# Changing a nanobody against a Sulfurovaceae PilT domain protein

The target is a PilT domain protein from Sulfurovaceae: MANNIYFDTNIFLDLLDSTRPFAKASATLFRELLEEGKTVYINSDTVTTAFYVMSRARRYPPEELCKFFQKLVSLFVIVPVENSEAMDAFSLCADPNNPYEDYEDTLQYICAKKIGAEFIVTNDQSFVELDIEVRSVL

The starting binder is a nanobody, numbered sequentially along its chain: EVKLVESGGGLVQPGGSLRLSCAASGSGADLAIMGWYRQTPGKQRDLVADITYLGLIRYGDSVKGRFTISRDNTKNTVYLQMNSLKPEDTAVYYCYGESWDNREYWGQGTQVTVSS

Predicted starting complex, target first:
């Protein structure tokens, strides 16, 4: 029934940087999900973060990064981070019972919940599984 | 192990074109990075171009705008289209491959000679 899959920032980075330990596994899973007709989501902050990380490495000239980002991002649906998402994430982060340790993980959960994700893909063992299934690429 | 086999080198006049091909075979031939380096006698191998499995490209400064790299993942093959060739492009061109676990593979090289 659900067709929506949420990728955390590190999985998106695996698609950009072939030298990362899980790059092959993430690329394989991404291809499989697209072939199954799934819609794959990232939030708007992920795009900014990923471009910054890739630019800081200075391995690729900006024009090639921009061309590649246009191609790769077009295969995703971006969840916008607006006031409501940010405020919900801060409210959870401020809760002493919050199972997530930081704002970014909390925000990603909020975004995944907003799009009714079937599961969240992350290799972070500490990413908490609440009401949405969490899967690794392995 | 992965084996890289180059083809397409040769002699060409200045301003001409050549297309190099390199096919990867063997276990793990779906390489994370494929590309081309070149070497003139007495010098180190220099990056000409490389391309990741999903298509992120970089070029050496001296070939930008004249050379185009591409890959066909269904054939595990990388291509280098070399246009507007100059005598300075004369070198042995080596196919390069990097596995997902960072092992490096090199072809035996193919000679490109640009001369009147």
């Amino acid at each position: 029934m659900a067709n929506n899959i949420y990728f955390d920032t590190n999985i998106f980075l695996d698609l950009l940087d072939s030298t990362r330990p899980f790059a092959k596994a993430s690329a394989t899973l991404f291809r499989e999900l697209l072939e199954e007709g799934k819609t794959v989501y990232i939030n708007s902050d992920t795009v900014t973060t990923a471009f910054y990380v890739m630019s800081r490495a200075r391995r690729y000239p900006p024009e090639e990064l921009c061309k590649f980002f246009q191609k790769l991002v077009s295969l995703f649906v971006i969840v916008p981070v607006e006031n409501s998402e940010a405020m919900d994430a801060f409210s959870l982060c401020a809760d002493p019972n919050n199972p997530y340790e930081d704002y970014e993980d909390t925000l990603q959960y909020i975004c995944a919940k907003k799009i009714g994700a079937e599961f969240i893909v992350t290799n972070d063992q500490s990413f908490v599984e609440l009401d949405i299934e969490v899967r690794s690429v392995l | 192990e992965v084996k890289l086999v180059e083809s397409g080198g040769g002699l060409v006049q200045p301003g001409g074109s050549l297309r190099l091909s390199c096919a990867a075979s063997g276990s793990g031939a779906d390489l994370a990075i494929m590309g081309w380096y070149r070497q003139t006698p007495g010098k180190q191998r220099d990056l000409v171009a490389d391309i990741t499995y999903l298509g992120l490209i970089r070029y050496g400064d001296s070939v930008k705008g004249r050379f185009t790299i591409s890959r066909d993942n269904t054939k595990n093959t990388v291509y280098l289209q070399m246009n507007s060739l100059k005598p300075e492009d004369t070198a042995v061109y080596y196919c390069y491959g990097e596995s997902w676990d960072n092992r490096e593979y090199w072809g035996q090289g193919t000679q490109v000679t640009v001369s009147s």

Every structure and outcome here is a computed prediction, not a laboratory measurement.

## Positions in CDR1 and CDR2

What happens to binding if we go with I33Q in CDR1? It is predicted to weaken. In the parent, meaning the best design so far, the binder's Ile33 only grazes the target's Ser18 and Arg59. With glutamine there, the complex cannot be placed with confidence. Such light contacts hardly explain the result, though isoleucine's branched, nonpolar side chain may help support the loop.

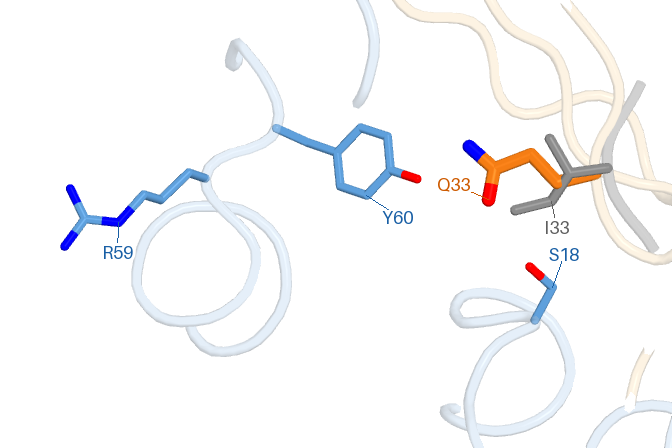
I33Q near the target's Ser18, Arg59 and Tyr60, with the old side chain in gray, the new one in orange and target residues in blue. In every panel, a dashed line is a polar contact in that particular model; the description keeps to bonds found in a majority of the models.

What does L56S, in CDR2, do to affinity for the target? It sharply reduces the predicted affinity. The binder's Leu56 nestles against the target's Tyr60, Leu65 and Phe68, a patch of aromatic and aliphatic side chains that suits a greasy partner. The serine variant has no reliable binding position, probably because a short, polar side chain cannot cover that surface.

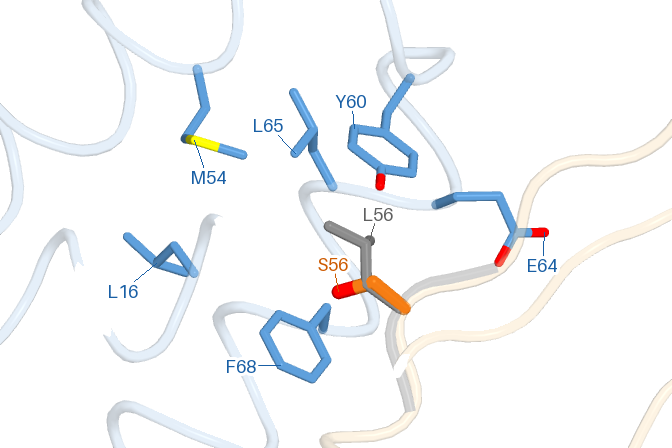
L56S laid onto the parent's pose, with the target's Tyr60, Leu65, Phe68 and neighbors.

## CDR1 and the target's Ser18

How does the A32G variant compare with the parent? It outperforms it in predicted affinity. The binder's Ala32 just brushes the target's Ser18, whereas Gly32 makes a backbone hydrogen bond to it. Removing the methyl group may let the loop bend or approach more closely.

Other contacts shift too. The binder's Ile57 now rests on the target's Glu64, its Asn102 hydrogen-bonds to the backbone of the target's Thr19, and its Arg58 no longer sits close to the target's Arg59, another positive charge. A32G is carried forward.

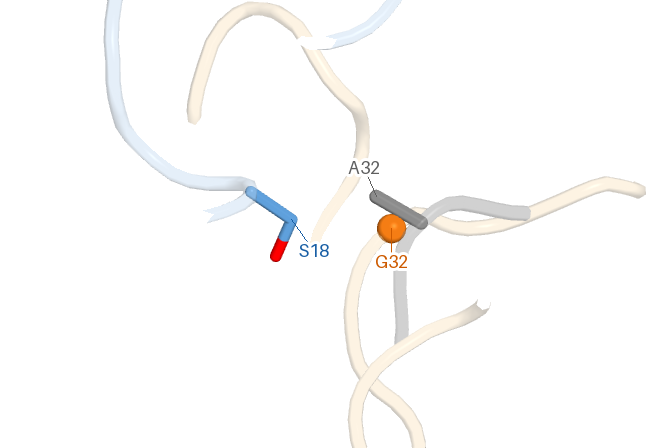
A32G beside the target's Ser18.

Does binding rise after I33V? No, it falls in the prediction. In the new parent, the binder's Ile33 lightly touches the target's Ser18 and Thr19. Valine, one carbon smaller, keeps only the glancing contact with Ser18, and the hydrogen bond from neighboring Gly32 disappears. Isoleucine's bulk may help hold this stretch of backbone in place.

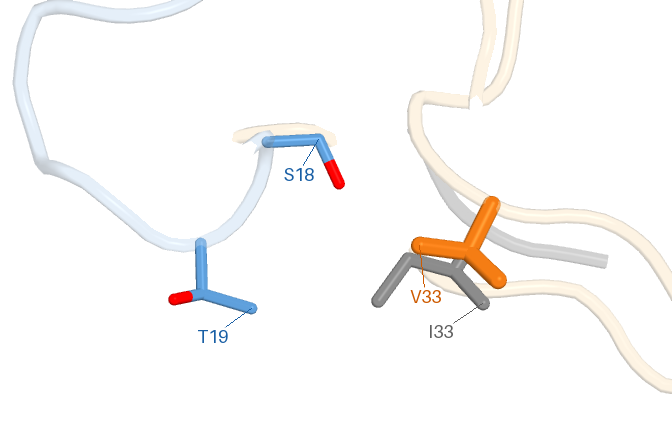
I33V with the target's Ser18 and Thr19.

Does the G32L variant bind less well than the parent? Yes, it is expected to bind far less well. The binder's Gly32 meets the target's Ser18 through its backbone, and with leucine in its place no convincing arrangement of the complex emerges. A bulky side chain probably crowds this approach or restricts the shape of the loop.

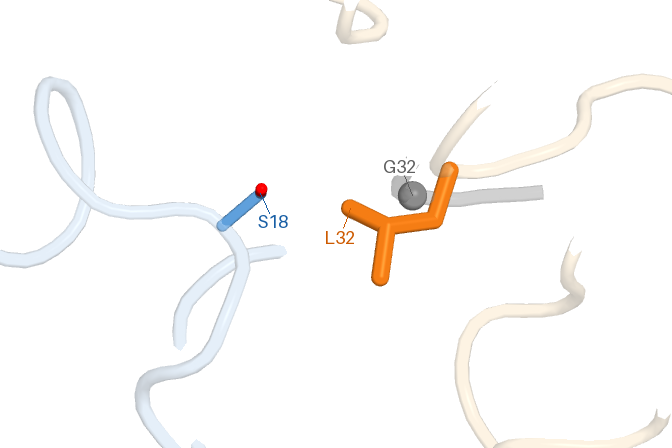
G32L next to the target's Ser18.

## Across the three binding loops

What's the binding outcome of L56V? A large predicted reduction. The parent's Leu56 lies against the target's Tyr60, Leu65 and Phe68, while the valine variant fails to settle into a dependable pose. Valine is also hydrophobic, but it is shorter and branches right next to the backbone. This patch seems to need reach and shape as well as a nonpolar surface.

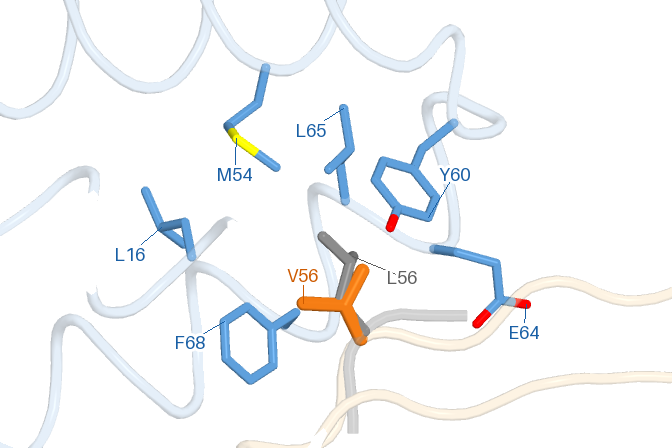
L56V among target residues including Tyr60, Leu65 and Phe68.

What happens to binding with N102D in CDR3? Modelled binding gets much weaker. The binder's Asn102 leans on the target's Thr19 and hydrogen-bonds to its backbone, but Asp102 retains only a faint contact. The two side chains are nearly the same shape. Asparagine's amide can donate a hydrogen bond, however, and charged aspartate cannot, which would matter if the partner is a backbone carbonyl.

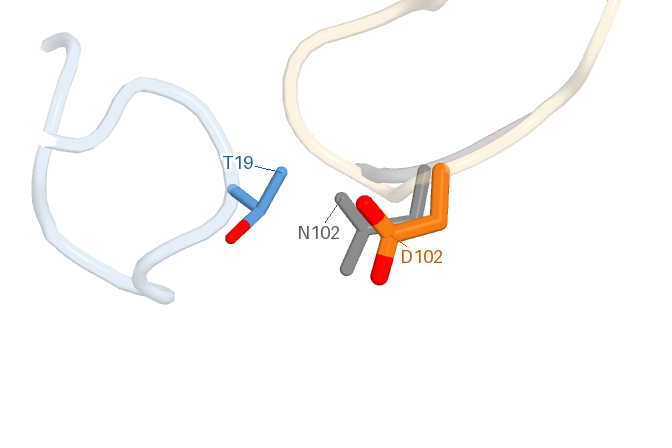
N102D beside the target's Thr19.

What does L56Y do to affinity? The computed affinity drops steeply. Where the binder's leucine fits against the target's Tyr60, Leu65 and Phe68, tyrosine leaves the binding position uncertain. An aromatic ring can look like a natural partner for other aromatics, but a rigid, flat side chain with a polar tip probably cannot occupy the same space as leucine.

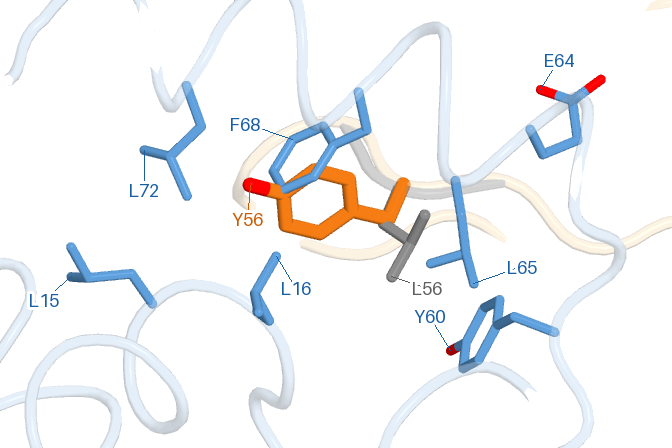
L56Y laid onto the parent's pose, with the target's Tyr60, Leu65, Phe68 and surrounding residues.

How does the E98L variant, changed in CDR3, compare with the parent? It comes out ahead in predicted binding. Both the binder's old glutamate and its new leucine merely skim the target's Thr19, so the contacts do not explain the gain. Removing a charge near the interface, or steadying the loop with a nonpolar side chain, could contribute. E98L joins A32G in the parent.

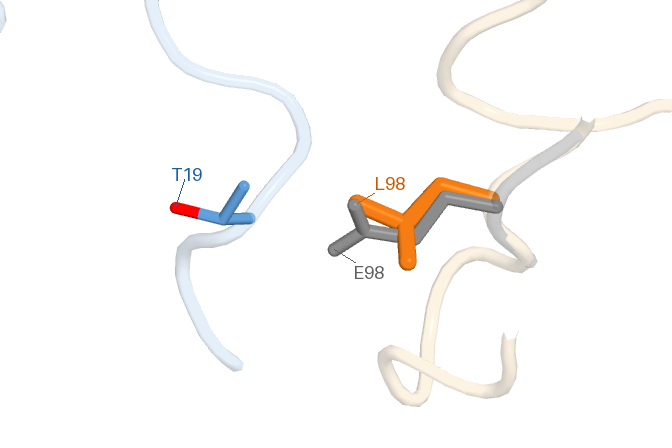
E98L near the target's Thr19.

Does binding rise after G32A, which restores the original residue while keeping Leu98? No, predicted binding falls. The backbone hydrogen bond from the binder's Gly32 to the target's Ser18 gives way to a slight touch. The binder's Asn102 loses both its hydrogen bond and its packing with the target's Thr19, and its Arg58 again presses close to the target's like-charged Arg59. This largely mirrors the A32G step and suggests that even a methyl group here alters how the nanobody sits.

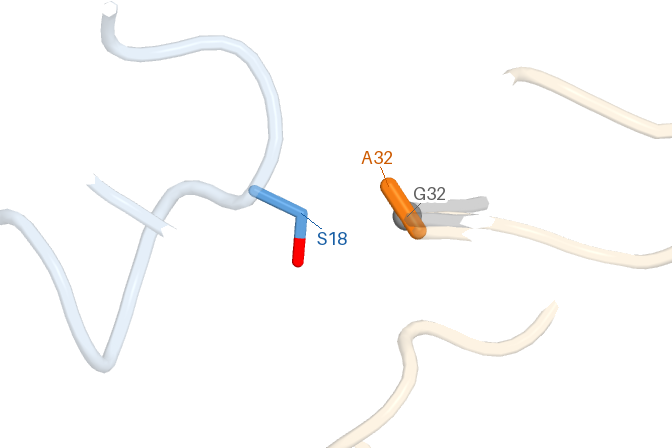
G32A beside the target's Ser18.

## CDR2 around the target's Phe68

Does the L54A variant bind less well than the parent? Yes, far less well, according to the prediction. The binder's Leu54 spans the target's Leu15 and Phe68, both hydrophobic residues in helices. Alanine stays against Phe68 but no longer reaches Leu15. Shortening the side chain probably leaves nonpolar surface poorly covered.

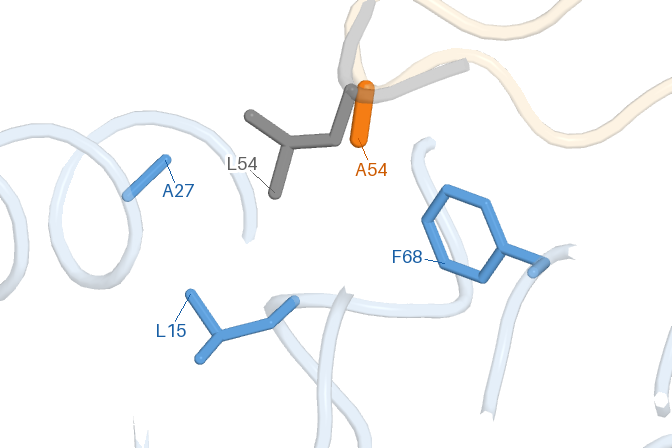
L54A with the target's Leu15, Ala27 and Phe68.

What's the binding outcome of L56W? A reduction in predicted affinity. The binder's tryptophan keeps leucine's contact with the target's Phe68 but trades Tyr60 and Leu65 for Leu16, Lys71 and Leu72. It also hydrogen-bonds to the backbone of the target's Leu15.

The rest of the interface rearranges. The binder's Asp50 gains a salt bridge with the target's Arg59, but the binder's Arg58 also crowds that positive charge. The binder's Leu54 comes off the target's Phe68, and its Ile57 and Tyr59 both leave the target's Glu64. The large ring appears to find new contacts at the expense of its neighbors' fit.

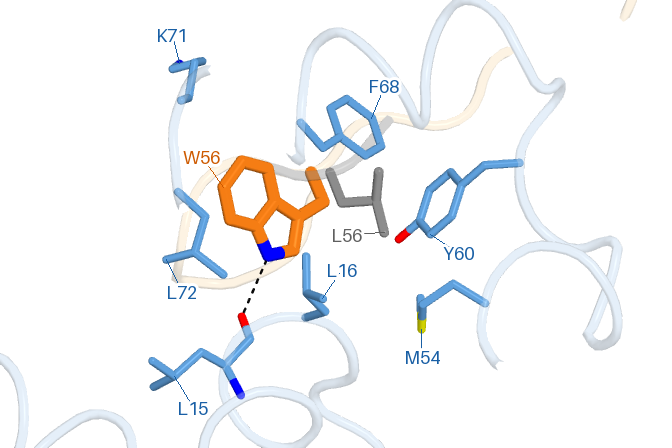
L56W among target residues including Leu15, Leu16, Phe68, Lys71 and Leu72.

What happens to binding if we go with L54V? It is expected to get much weaker. The parent's Leu54 bridges the target's Leu15 and Phe68, and the valine variant cannot be positioned reliably. Since alanine also fares badly, the likely requirement is a nonpolar side chain long enough to meet both partners.

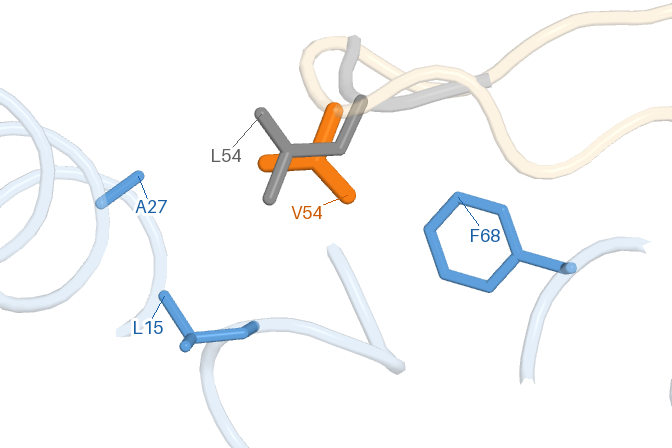
L54V with the target's Leu15, Ala27 and Phe68.

What does G55S do to affinity? It lowers the modelled affinity. The binder's position 55 makes only marginal contact with the target's Phe68, whether as glycine or serine, so the contacts offer no explanation. Glycine can adopt backbone angles that strain other residues, and that freedom may help the loop present the leucines on either side.

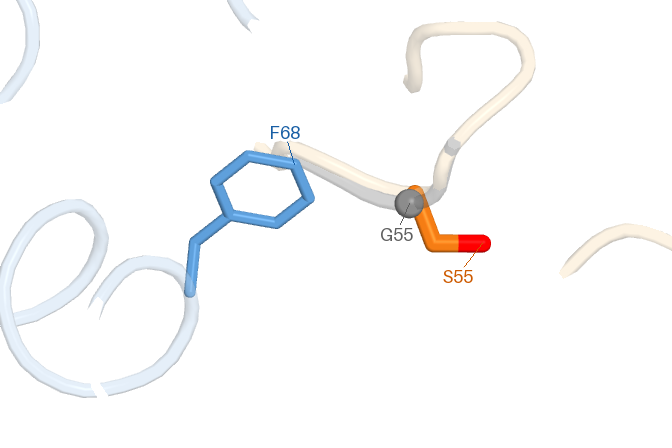
G55S near the target's Phe68.

How does L56V compare with the parent now that the parent carries Leu98? It falls far short in predicted binding. Once again, the binder's leucine sits against the target's Tyr60, Leu65 and Phe68, and valine yields no trustworthy pose. The change in CDR3 does not appear to make up for a shorter side chain here.

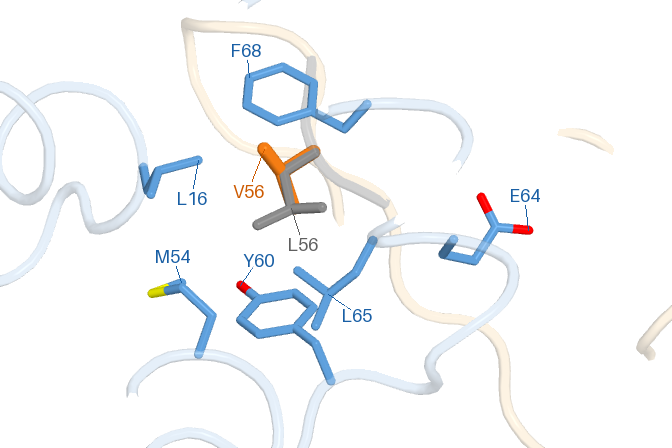
L56V laid onto the parent's pose, with the target's Tyr60, Leu65, Phe68 and neighbors.

## CDR1 beside the target's Ser18 and Thr19

Does binding rise after I33D? No, it is predicted to fall. The binder's Asp33 forms a hydrogen bond to the target's Ser18, where Ile33 only grazes Ser18 and Thr19. A new hydrogen bond need not be a net gain, because a charged group must give up water to make it. With glutamine and valine also behind, isoleucine's combination of size and nonpolar character seems to be what suits this position.

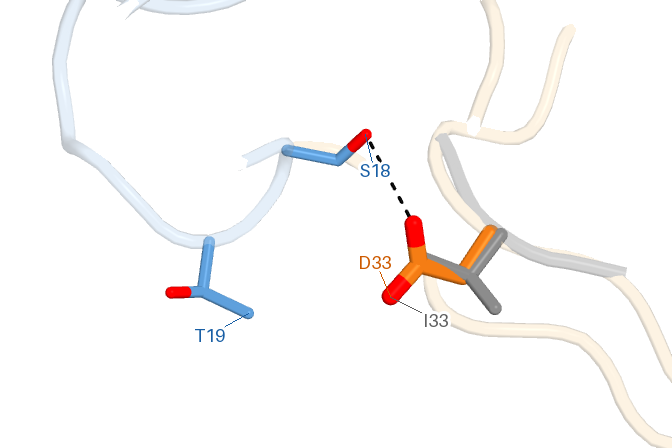
I33D with the target's Ser18 and Thr19.

## The interface as a whole

The best design carries A32G and E98L, and its predicted binding is far better than the starting nanobody's, with moderate confidence in the modelled interface.

Its sequence is: EVKLVESGGGLVQPGGSLRLSCAASGSGADLGIMGWYRQTPGKQRDLVADITYLGLIRYGDSVKGRFTISRDNTKNTVYLQMNSLKPEDTAVYYCYGLSWDNREYWGQGTQVTVSS

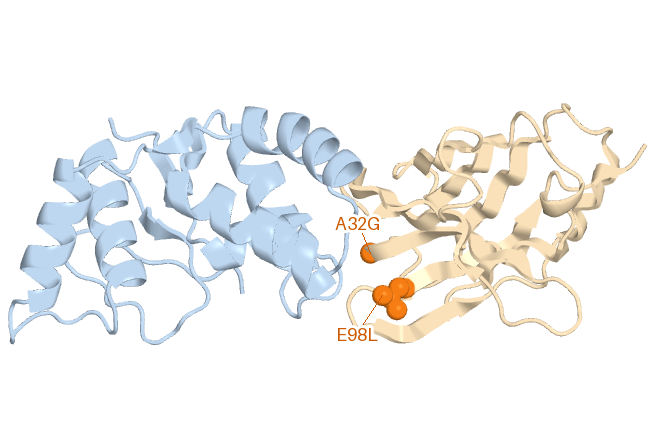
The final complex, with the target in pale blue, the binder in pale orange and the side chains that differ from the start as orange spheres.

Several modelled contacts are never tested by a change. The binder's Asp30 and framework Lys64 form salt bridges with the target's Lys24 and Glu63, respectively. Its Trp100 lies against the target's Ser18, Ala23 and Lys24, its Ile57 and Tyr59 against the target's Glu64, and its Arg58 against the target's Tyr60 and Pro61.

On the target's hydrophobic helical surface, the predictions favor leucine at binder positions 54 and 56, the first meeting the target's Leu15 and Phe68, the second its Tyr60, Leu65 and Phe68. Glycine is preferred between them. Shorter side chains fare badly at both positions, and aromatic rings at 56 also lose ground.

Along the target's Ser18 and Thr19 loop, the predictions favor glycine at binder position 32 for a backbone hydrogen bond, isoleucine at 33, leucine over glutamate at 98, and asparagine's neutral amide at 102. They argue against a side chain at 32, against aspartate at 33 or 102, and, more tentatively, against poses that push the binder's Arg58 toward the target's Arg59.